# Variants of a nanobody against the phosphocarrier protein HPr

The starting design was a nanobody (VHH) modelled against the phosphocarrier protein HPr, with its framework and all three CDR loops gathered around a largely helical surface.

Target sequence: MLRAALLTIQTAQNIVIVQEVVVKNQAGLHTRPAAAVVKLASRFKSDFFIEMQGVVINAKSIIGVMSLAAPKGTKLTLKLDGEDADEAARQLVEFFEQGFGEQ

Starting design: EVQLVESGGGLVQPGGSLRLSCAASGFTGSVISDGWFRQAPGQEREFVAIIKSSDGSIDYSDSAEGRFTISRDNAKNTVYLQMNSLKPEDTGVYFCARLERIRGNHYIEVWGQGTQVTVSS

Predicted structure:
């Protein structure tokens, strides 16, 4: 027990990823893709924040993401912080790049 | 102390209607959005409806579109969810939530305690 807890502490690393994305789908970051972003982000332990025009929101917060209502062409900064931030960022960035599976 | 209090839940037959209320108190900042969310047993909390204060724009989930209406009474500082044509799959605890900007880029997210809606024969 104690040895396993100590090893976990010593091998844990906080990875901070900061990446810019652009909203690509025609309807923008409306309620359906916003819910999907939160659902995807919730699979990861990393903290996730989105910055838009100086406003930073907790992107694991459904009301927060839905309040952004970012239209097509909006630049967003994704900030992930945690042990799985690399994988979280890869999947979240790809989801934005694919226009949330919408035209 | 900031507080959201839901009311209006209950037991209703399929096809029936309910009106939920969300009374807000203690808020001193700028409201960004009010929303309704629901959670069925063993399920994740899901989005139902949102109203944004900036332009009054409203959005619904696919399951709510055409059946539910979110509205806001500023004089009463209360947000409503009118639910019509209720179905058994609408059963769950309904929560209201508010995102408020309090100073600069500081935000608070507040949730109510929830009100039970049961749609059953």
């Amino acid at each position: 027990m104690l040895r396993a807890a100590l090893l976990t502490i010593q091998t844990a690393q906080n990875i901070v990823i900061v990446q810019e994305v652009v909203v690509k789908n025609q309807a923008g970051l409306h309620t359906r893709p916003a819910a999907a972003v939160v659902k995807l982000a919730s699979r990861f332990k990393s903290d996730f924040f989105i910055e838009m025009q100086g406003v930073v929101i907790n992107a694991k917060s459904i009301i927060g993401v839905m309040s952004l209502a970012a239209p097509k062409g909006t630049k967003l900064t994704l900030k992930l912080d945690g042990e799985d931030a690399d994988e979280a960022a890869r999947q979240l960035v790809e989801f934005f790049e694919q226009g949330f599976g919408e035209q | 102390e900031v507080q959201l209090v839901e009311s209006g839940g209950g037991l209703v037959q399929p096809g029936g209607s309910l009106r939920l209320s969300c009374a807000a108190s203690g808020f001193t900042g700028s409201v960004i959005s009010d929303g309704w969310f629901r959670q069925a047993p063993g399920q994740e909390r899901e989005f139902v409806a949102i109203i944004k204060s900036s332009d009054g724009s409203i959005d619904y989930s696919d399951s709510a579109e055409g059946r539910f209406t979110i509205s806001r009474d500023n004089a009463k500082n209360t947000v409503y969810l009118q639910m019509n044509s209720l179905k058994p799959e609408d059963t769950g605890v309904y929560f209201c939530a508010r995102l408020e900007r309090i100073r600069g880029n500081h935000y608070i997210e507040v949730w109510g305690q929830g009100t039970q809606v049961t749609v059953s024969s």

Residues are numbered sequentially along each chain, not by an antibody scheme. The structures and changes in binding described here were all predicted, and none was measured.

In the binder's framework, Phe37 rested on target Ile62 and Ile63, and Phe47 on target Thr31 and Met66. Ser33 in CDR1 touched target Ile63 and hydrogen-bonded to Ser67. CDR2 placed Ile50 on target Met66, Lys52 on target Ser67 and Ala69, and Asp59 on target Thr31. In CDR3, Leu99 and Glu109 met target Ile63, and Glu109 also hydrogen-bonded to target Ser61. Binder Asn105 bonded to the backbone of target Gly54, and binder Tyr107 lay against target Val55.

## The helical surface around target Ile63 and Met66

The first variant combined S33T and G35K in CDR1 and was predicted to bind worse than the start. It had no reliable pose. Threonine retained a hydroxyl, whereas lysine put a long, charged chain where glycine had grazed target Ile63. Crowding there was plausible, but the mutations were not separated.

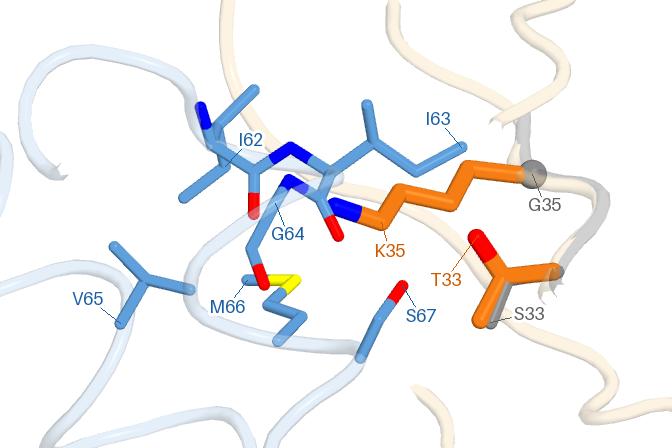
S33T and G35K on the earlier design's pose, with old side chains gray, new ones orange and target residues, including Ile63, Met66 and Ser67, blue. Only one of the repeated predictions is pictured each time, with dashes for its possible hydrogen bonds; the description keeps to bonds found in a majority of the models.

G35D in CDR1 with D59Y in CDR2 was predicted to weaken binding greatly. The variant added a carboxylate near the hydrophobic target Ile63 and replaced the aspartate on target Thr31 with a bulky ring. Either could have disturbed the fit, and the model was too uncertain to show new contacts.

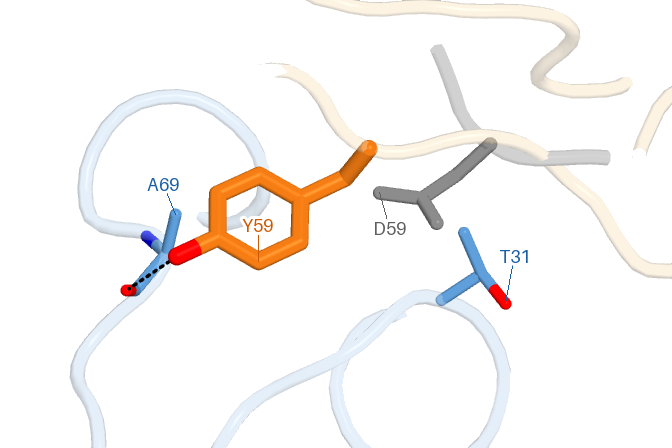
D59Y beside target Thr31 and Ala69.

The pairing of I50V in CDR2 and E109Y in CDR3 was predicted to bind much more weakly. Valine shortened the side chain lying on target Met66, and tyrosine replaced the carboxylate that had accepted a hydrogen bond from target Ser61. No dependable pose emerged to distinguish their effects.

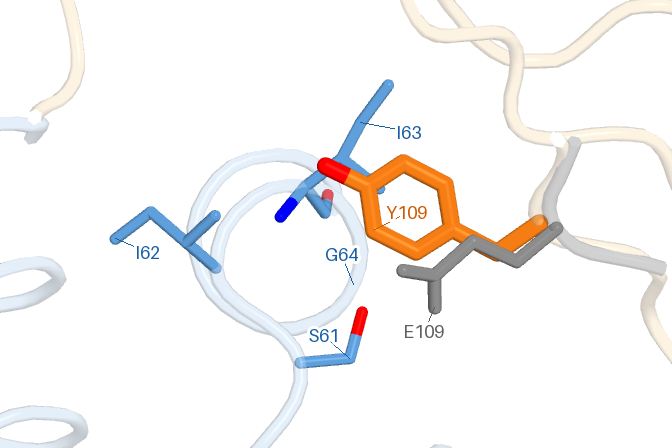
E109Y on the earlier design's pose, with target Ser61 to Gly64.

K52N in CDR2 was predicted to weaken binding. Lysine had lain along target Ser67 and the loop residue Ala69, which the shorter asparagine scarcely reached, and binder Ser33 also lost its packing against target Ile63. Lysine's long aliphatic stem probably supplied useful contact at this edge of the helix.

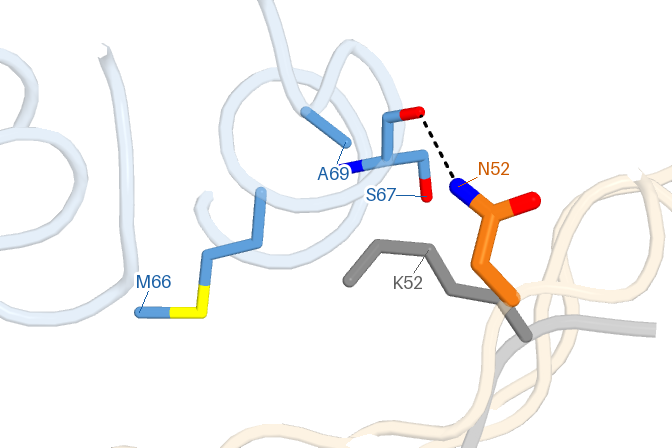
K52N with target Met66, Ser67 and Ala69.

G35K in CDR1 together with E109R in CDR3 was predicted to be severely damaging. Both introduced long, positive side chains near target Ile63, and arginine could not accept a hydrogen bond from target Ser61 as glutamate could. These remained possible causes only, since the complex was not modelled with confidence.

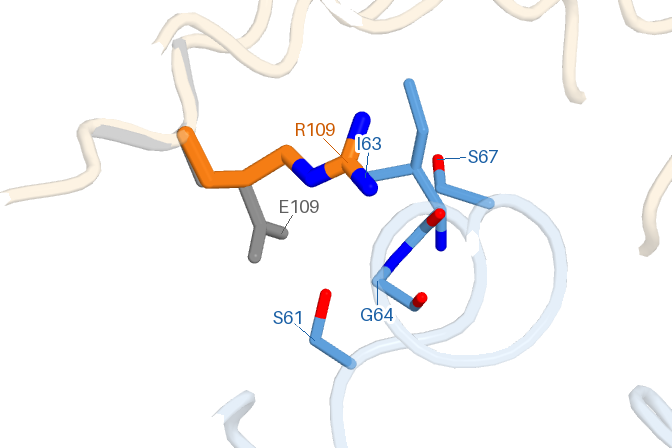
E109R on the earlier design's pose, with target Ser61, Ile63, Gly64 and Ser67.

R98E in CDR3 was predicted to be tolerated, with binding about unchanged. Arginine and glutamate each made only glancing contact with target Ile63, which suggested that charge at this position mattered little to the interface. The mutation was not kept, and the start remained the current lead.

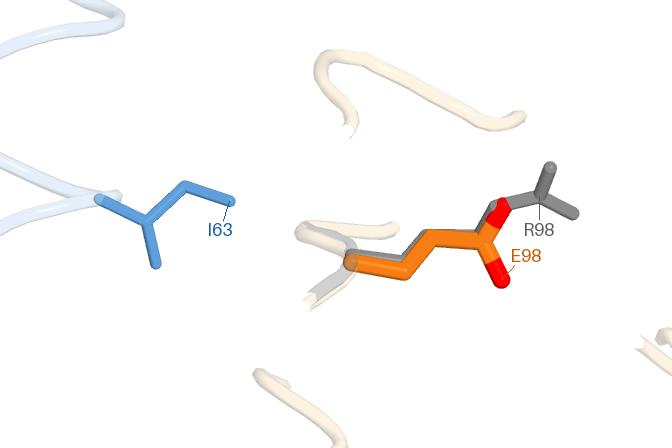
R98E near target Ile63.

A variant carrying I50A in CDR2 and E109A in CDR3 was predicted to bind worse. The alanines removed most of the hydrophobic side chain on target Met66 and the group that bonded to target Ser61. Its placement was uncertain, and the loss could not be divided between the two sites.

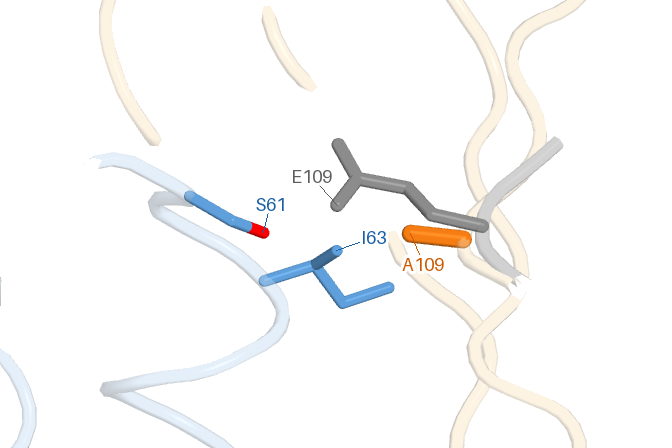
E109A on the earlier design's pose, with target Ser61 and Ile63.

K52W in CDR2, combined with N105G and E109A in CDR3, was predicted to bind far worse. Tryptophan brought a large, rigid ring to the position beside target Ser67 and Ala69. The other mutations deleted the side chains that had hydrogen-bonded to target Gly54 and Ser61. Added bulk and lost polar contacts may both have contributed, but no trustworthy pose was obtained.

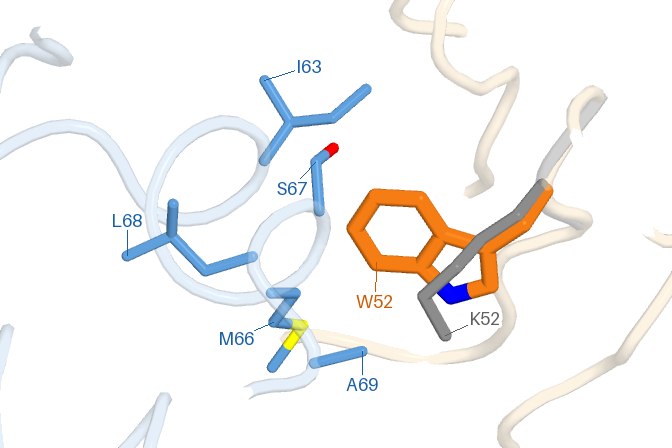
K52W on the earlier design's pose, with target Ile63 and Met66 to Ala69.

L99R in CDR3 was predicted to leave binding essentially unchanged. Leucine had packed against target Ile63, whereas arginine brushed target Val55, Ile57, Ile63, Gly64 and Ser67. Binder Ser33 also lost its packing on target Ile63. The wider spread of light contacts may have offset the loss of closer ones. The mutation was not carried forward.

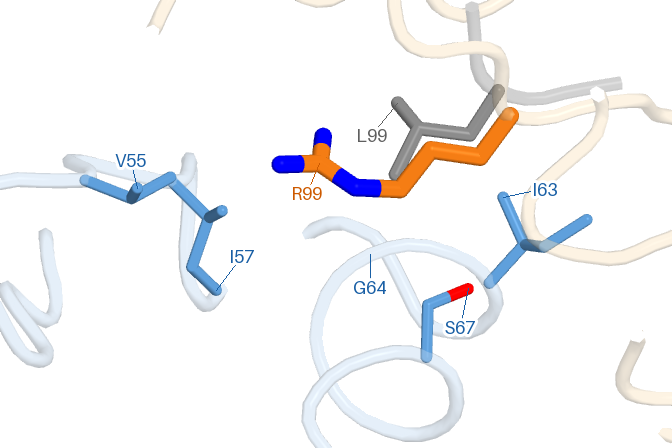
L99R among target Val55, Ile57, Ile63, Gly64 and Ser67.

K52H in CDR2 with A97D and R98W in CDR3 was predicted to weaken binding sharply. Histidine offered less reach than lysine toward target Ser67 and Ala69, while a charge and a large ring replaced residues at the margin of target Ile63. Burying aspartate there could have been costly, although the uncertain model singled out no mutation.

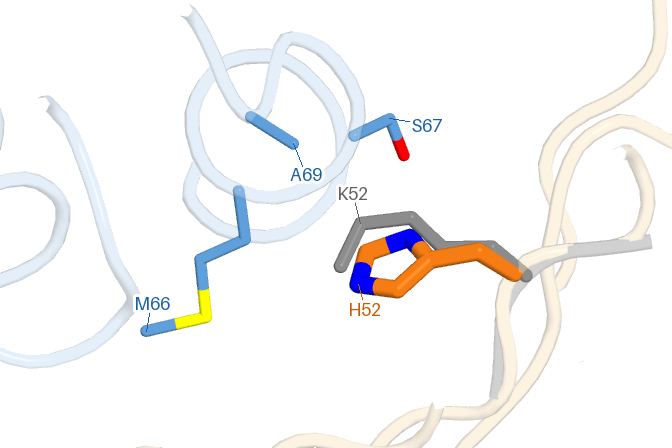
K52H on the earlier design's pose, with target Met66, Ser67 and Ala69.

## The helix-facing residues of the CDRs

S33D alone, in CDR1, was predicted to be strongly damaging. Serine had fitted against target Ile63 while hydrogen-bonding to Ser67, and the aspartate variant had no reliable pose. A carboxylate is costly to strip of water, which may have made it a poor substitute for a neutral hydroxyl beside a hydrophobic residue.

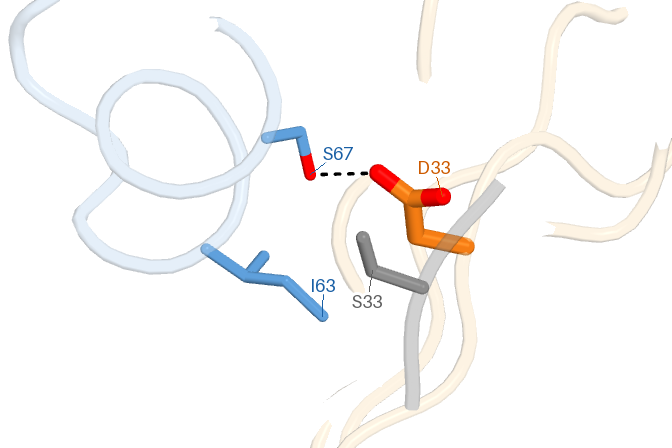
S33D with target Ile63 and Ser67.

S33L, at the same position, was predicted to bind much more weakly. Leucine might have suited target Ile63 chemically, but it was larger and its side chain could not bond to target Ser67. Its contacts could not be established. Together with S33D, this suggested a need for a small, neutral, polar residue.

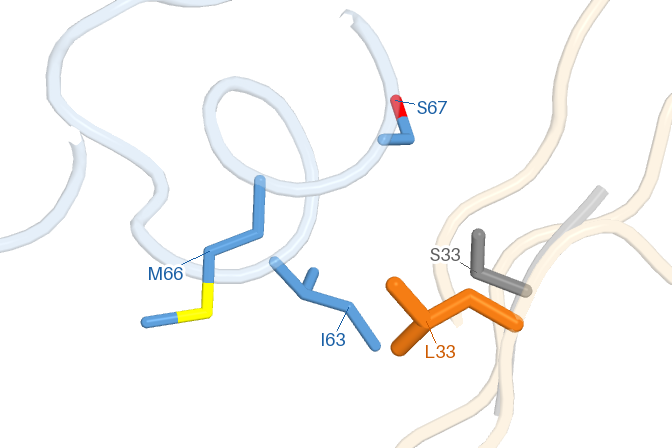
S33L with target Ile63, Met66 and Ser67.

On its own, I50A in CDR2 was predicted to weaken binding greatly. No secure pose was found, and the likely cause was the loss of hydrophobic packing against target Met66. The penalty was larger than when I50A had been paired with E109A, a difference the contacts did not explain.

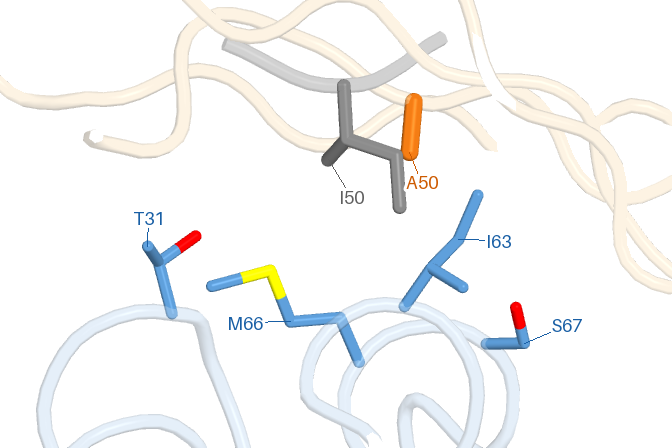
I50A with target Thr31, Ile63, Met66 and Ser67.

The CDR3 combination A97Y, R98V and E109L was predicted to bind far worse. It added an aromatic ring near target Ile63 and removed the partner of target Ser61, and the complex could not be placed reliably. Greater hydrophobicity was apparently not enough for this surface. The start was still the current lead.

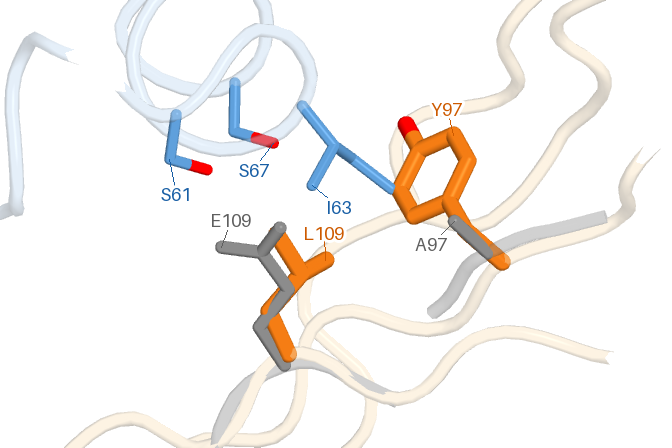
E109L and A97Y on the earlier design's pose, with target Ser61, Ile63 and Ser67.

## The target strand at Val55 and the neighbouring helix

Y107G in CDR3 was predicted to bind much more tightly. Tyrosine had rested on target Val55, whereas glycine formed a backbone-to-backbone hydrogen bond with target Val56. Binder Asn105 gained a backbone bond to the same residue, and binder His106 packed against it. Removing the ring probably let CDR3 lie close enough to pair with the strand. Binder Ser33 and Asp59 lost their packing on target Ile63 and Thr31, respectively, yet this variant became the current lead.

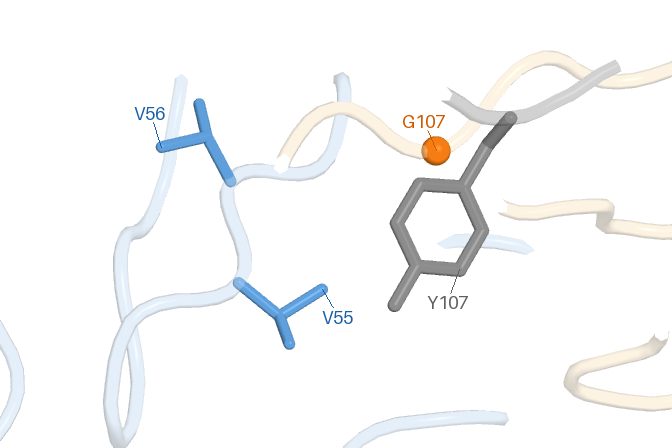
Y107G beside target Val55 and Val56.

Added to that lead, S33E, K52R and E109A, one in each CDR, were predicted to be highly damaging. They replaced the hydrogen-bond partners of target Ser67 and Ser61 and altered the residue on target Ala69. The pose became uncertain, suggesting that strand pairing could not make up for these combined changes around the helix.

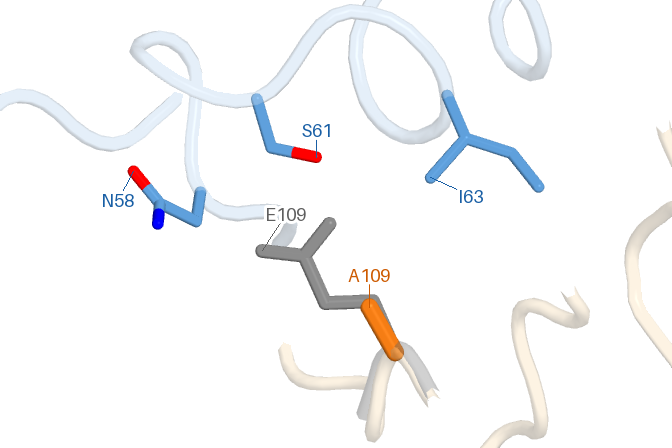
E109A on the earlier design's pose, with target Asn58, Ser61 and Ile63.

S33I in CDR1 with I50A in CDR2 was predicted to bind far more weakly than the current lead. The variant lacked both the hydroxyl facing target Ser67 and the bulk covering target Met66, and gave no dependable pose. This agreed with the single mutations at both positions, and neither change was kept.

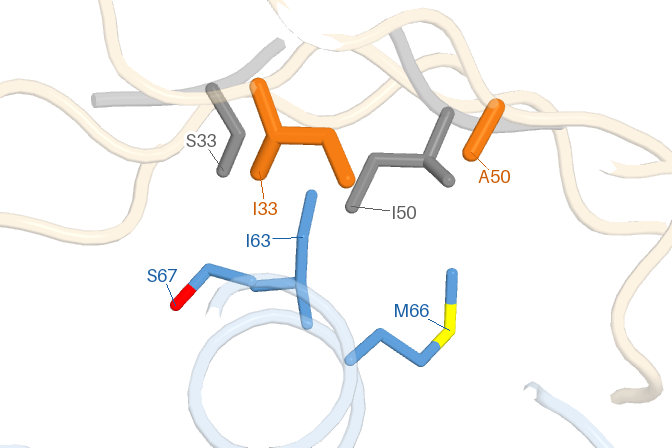
S33I and I50A with target Ile63, Met66 and Ser67.

I102R and G107A, both in CDR3, were together predicted to strengthen binding. Alanine preserved the backbone bond to target Val56, so the pairing did not require glycine. Neither isoleucine nor arginine at position 102 touched the target consistently, and the contacts left the gain unexplained. Both mutations passed into the current lead.

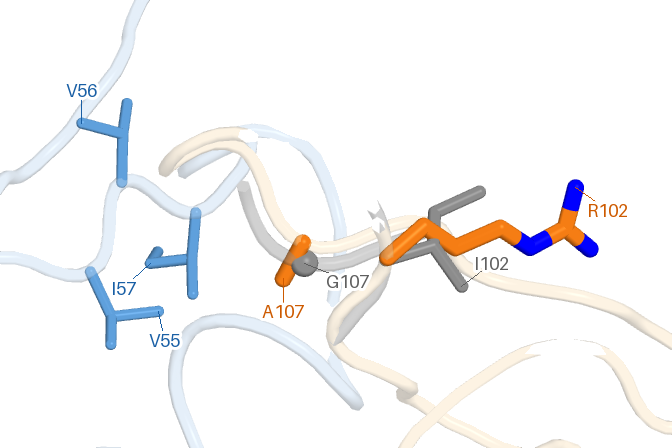
G107A and I102R with target Val55, Val56 and Ile57.

R101L, H106R and A107G in CDR3 gave a variant predicted to bind better than that lead. Leucine lay on target Val55 as arginine had, and the restored glycine kept the backbone bond to target Val56. Arg106 only skimmed target Phe49 and Val56, where histidine had packed, and binder Lys52 lost its packing on target Ala69. A nonpolar leucine may have suited Val55 better, but no variant isolated it. All three mutations were kept.

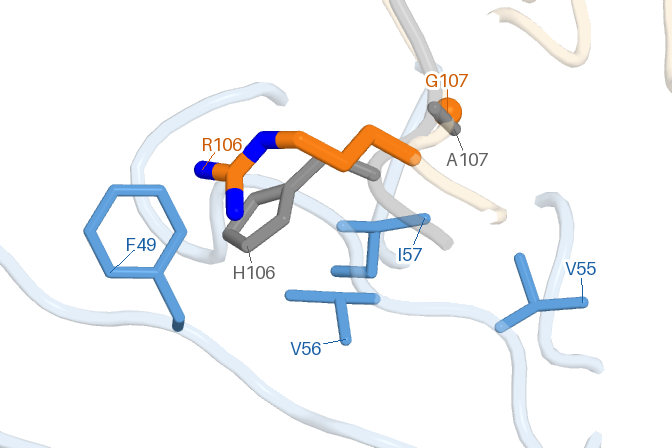
A107G and H106R with target Phe49, Val55, Val56 and Ile57.

## The whole interface

This last variant was the best overall and was predicted to bind far better than the start, from which it differed by R101L, I102R, H106R and Y107G.

Final design: EVQLVESGGGLVQPGGSLRLSCAASGFTGSVISDGWFRQAPGQEREFVAIIKSSDGSIDYSDSAEGRFTISRDNAKNTVYLQMNSLKPEDTGVYFCARLELRRGNRGIEVWGQGTQVTVSS

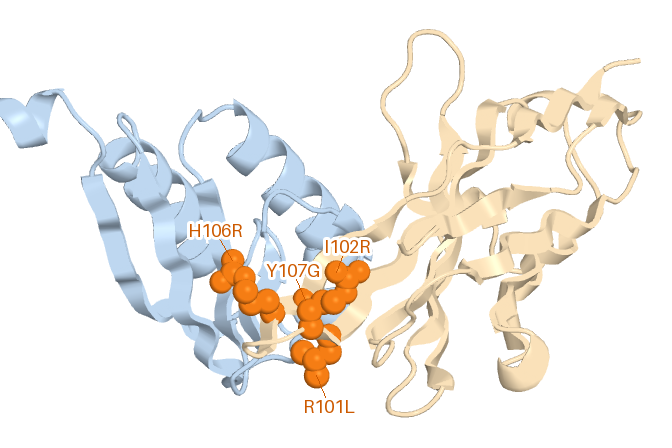
The final complex, with the target pale blue, the binder pale orange and the side chains that differ from the start as orange spheres.

The predictions favored a binder that covered the target's helical Ile62, Ile63 and Met66 with hydrophobic side chains. Binder Phe37, Phe47, Ile50, Ala97 and Trp111 provided this cover, with Leu99 on target Gly64, and position 50 appeared to need a sizeable aliphatic residue. Beside this patch, they favored a small hydroxyl side chain at binder position 33 for target Ser67. Glutamate at 109 supplied the bond to target Ser61, and every variant replacing it was predicted to bind worse, although it was never changed alone.

Along the target strand, the predictions favored glycine or alanine at binder position 107, with the backbones of residues 105 and 107 bonding to target Val56. Leucine at 101 was compatible with target Val55, while positions 98 and 99 each tolerated a charged substitution. The clearest choices to avoid were a bulky ring at 107, an acidic or large residue at 33 and truncation at 50. Shortening Lys52 was unfavorable in the starting pose, and charged residues at 35 or 97 were suspect, though only on the evidence of combined mutations.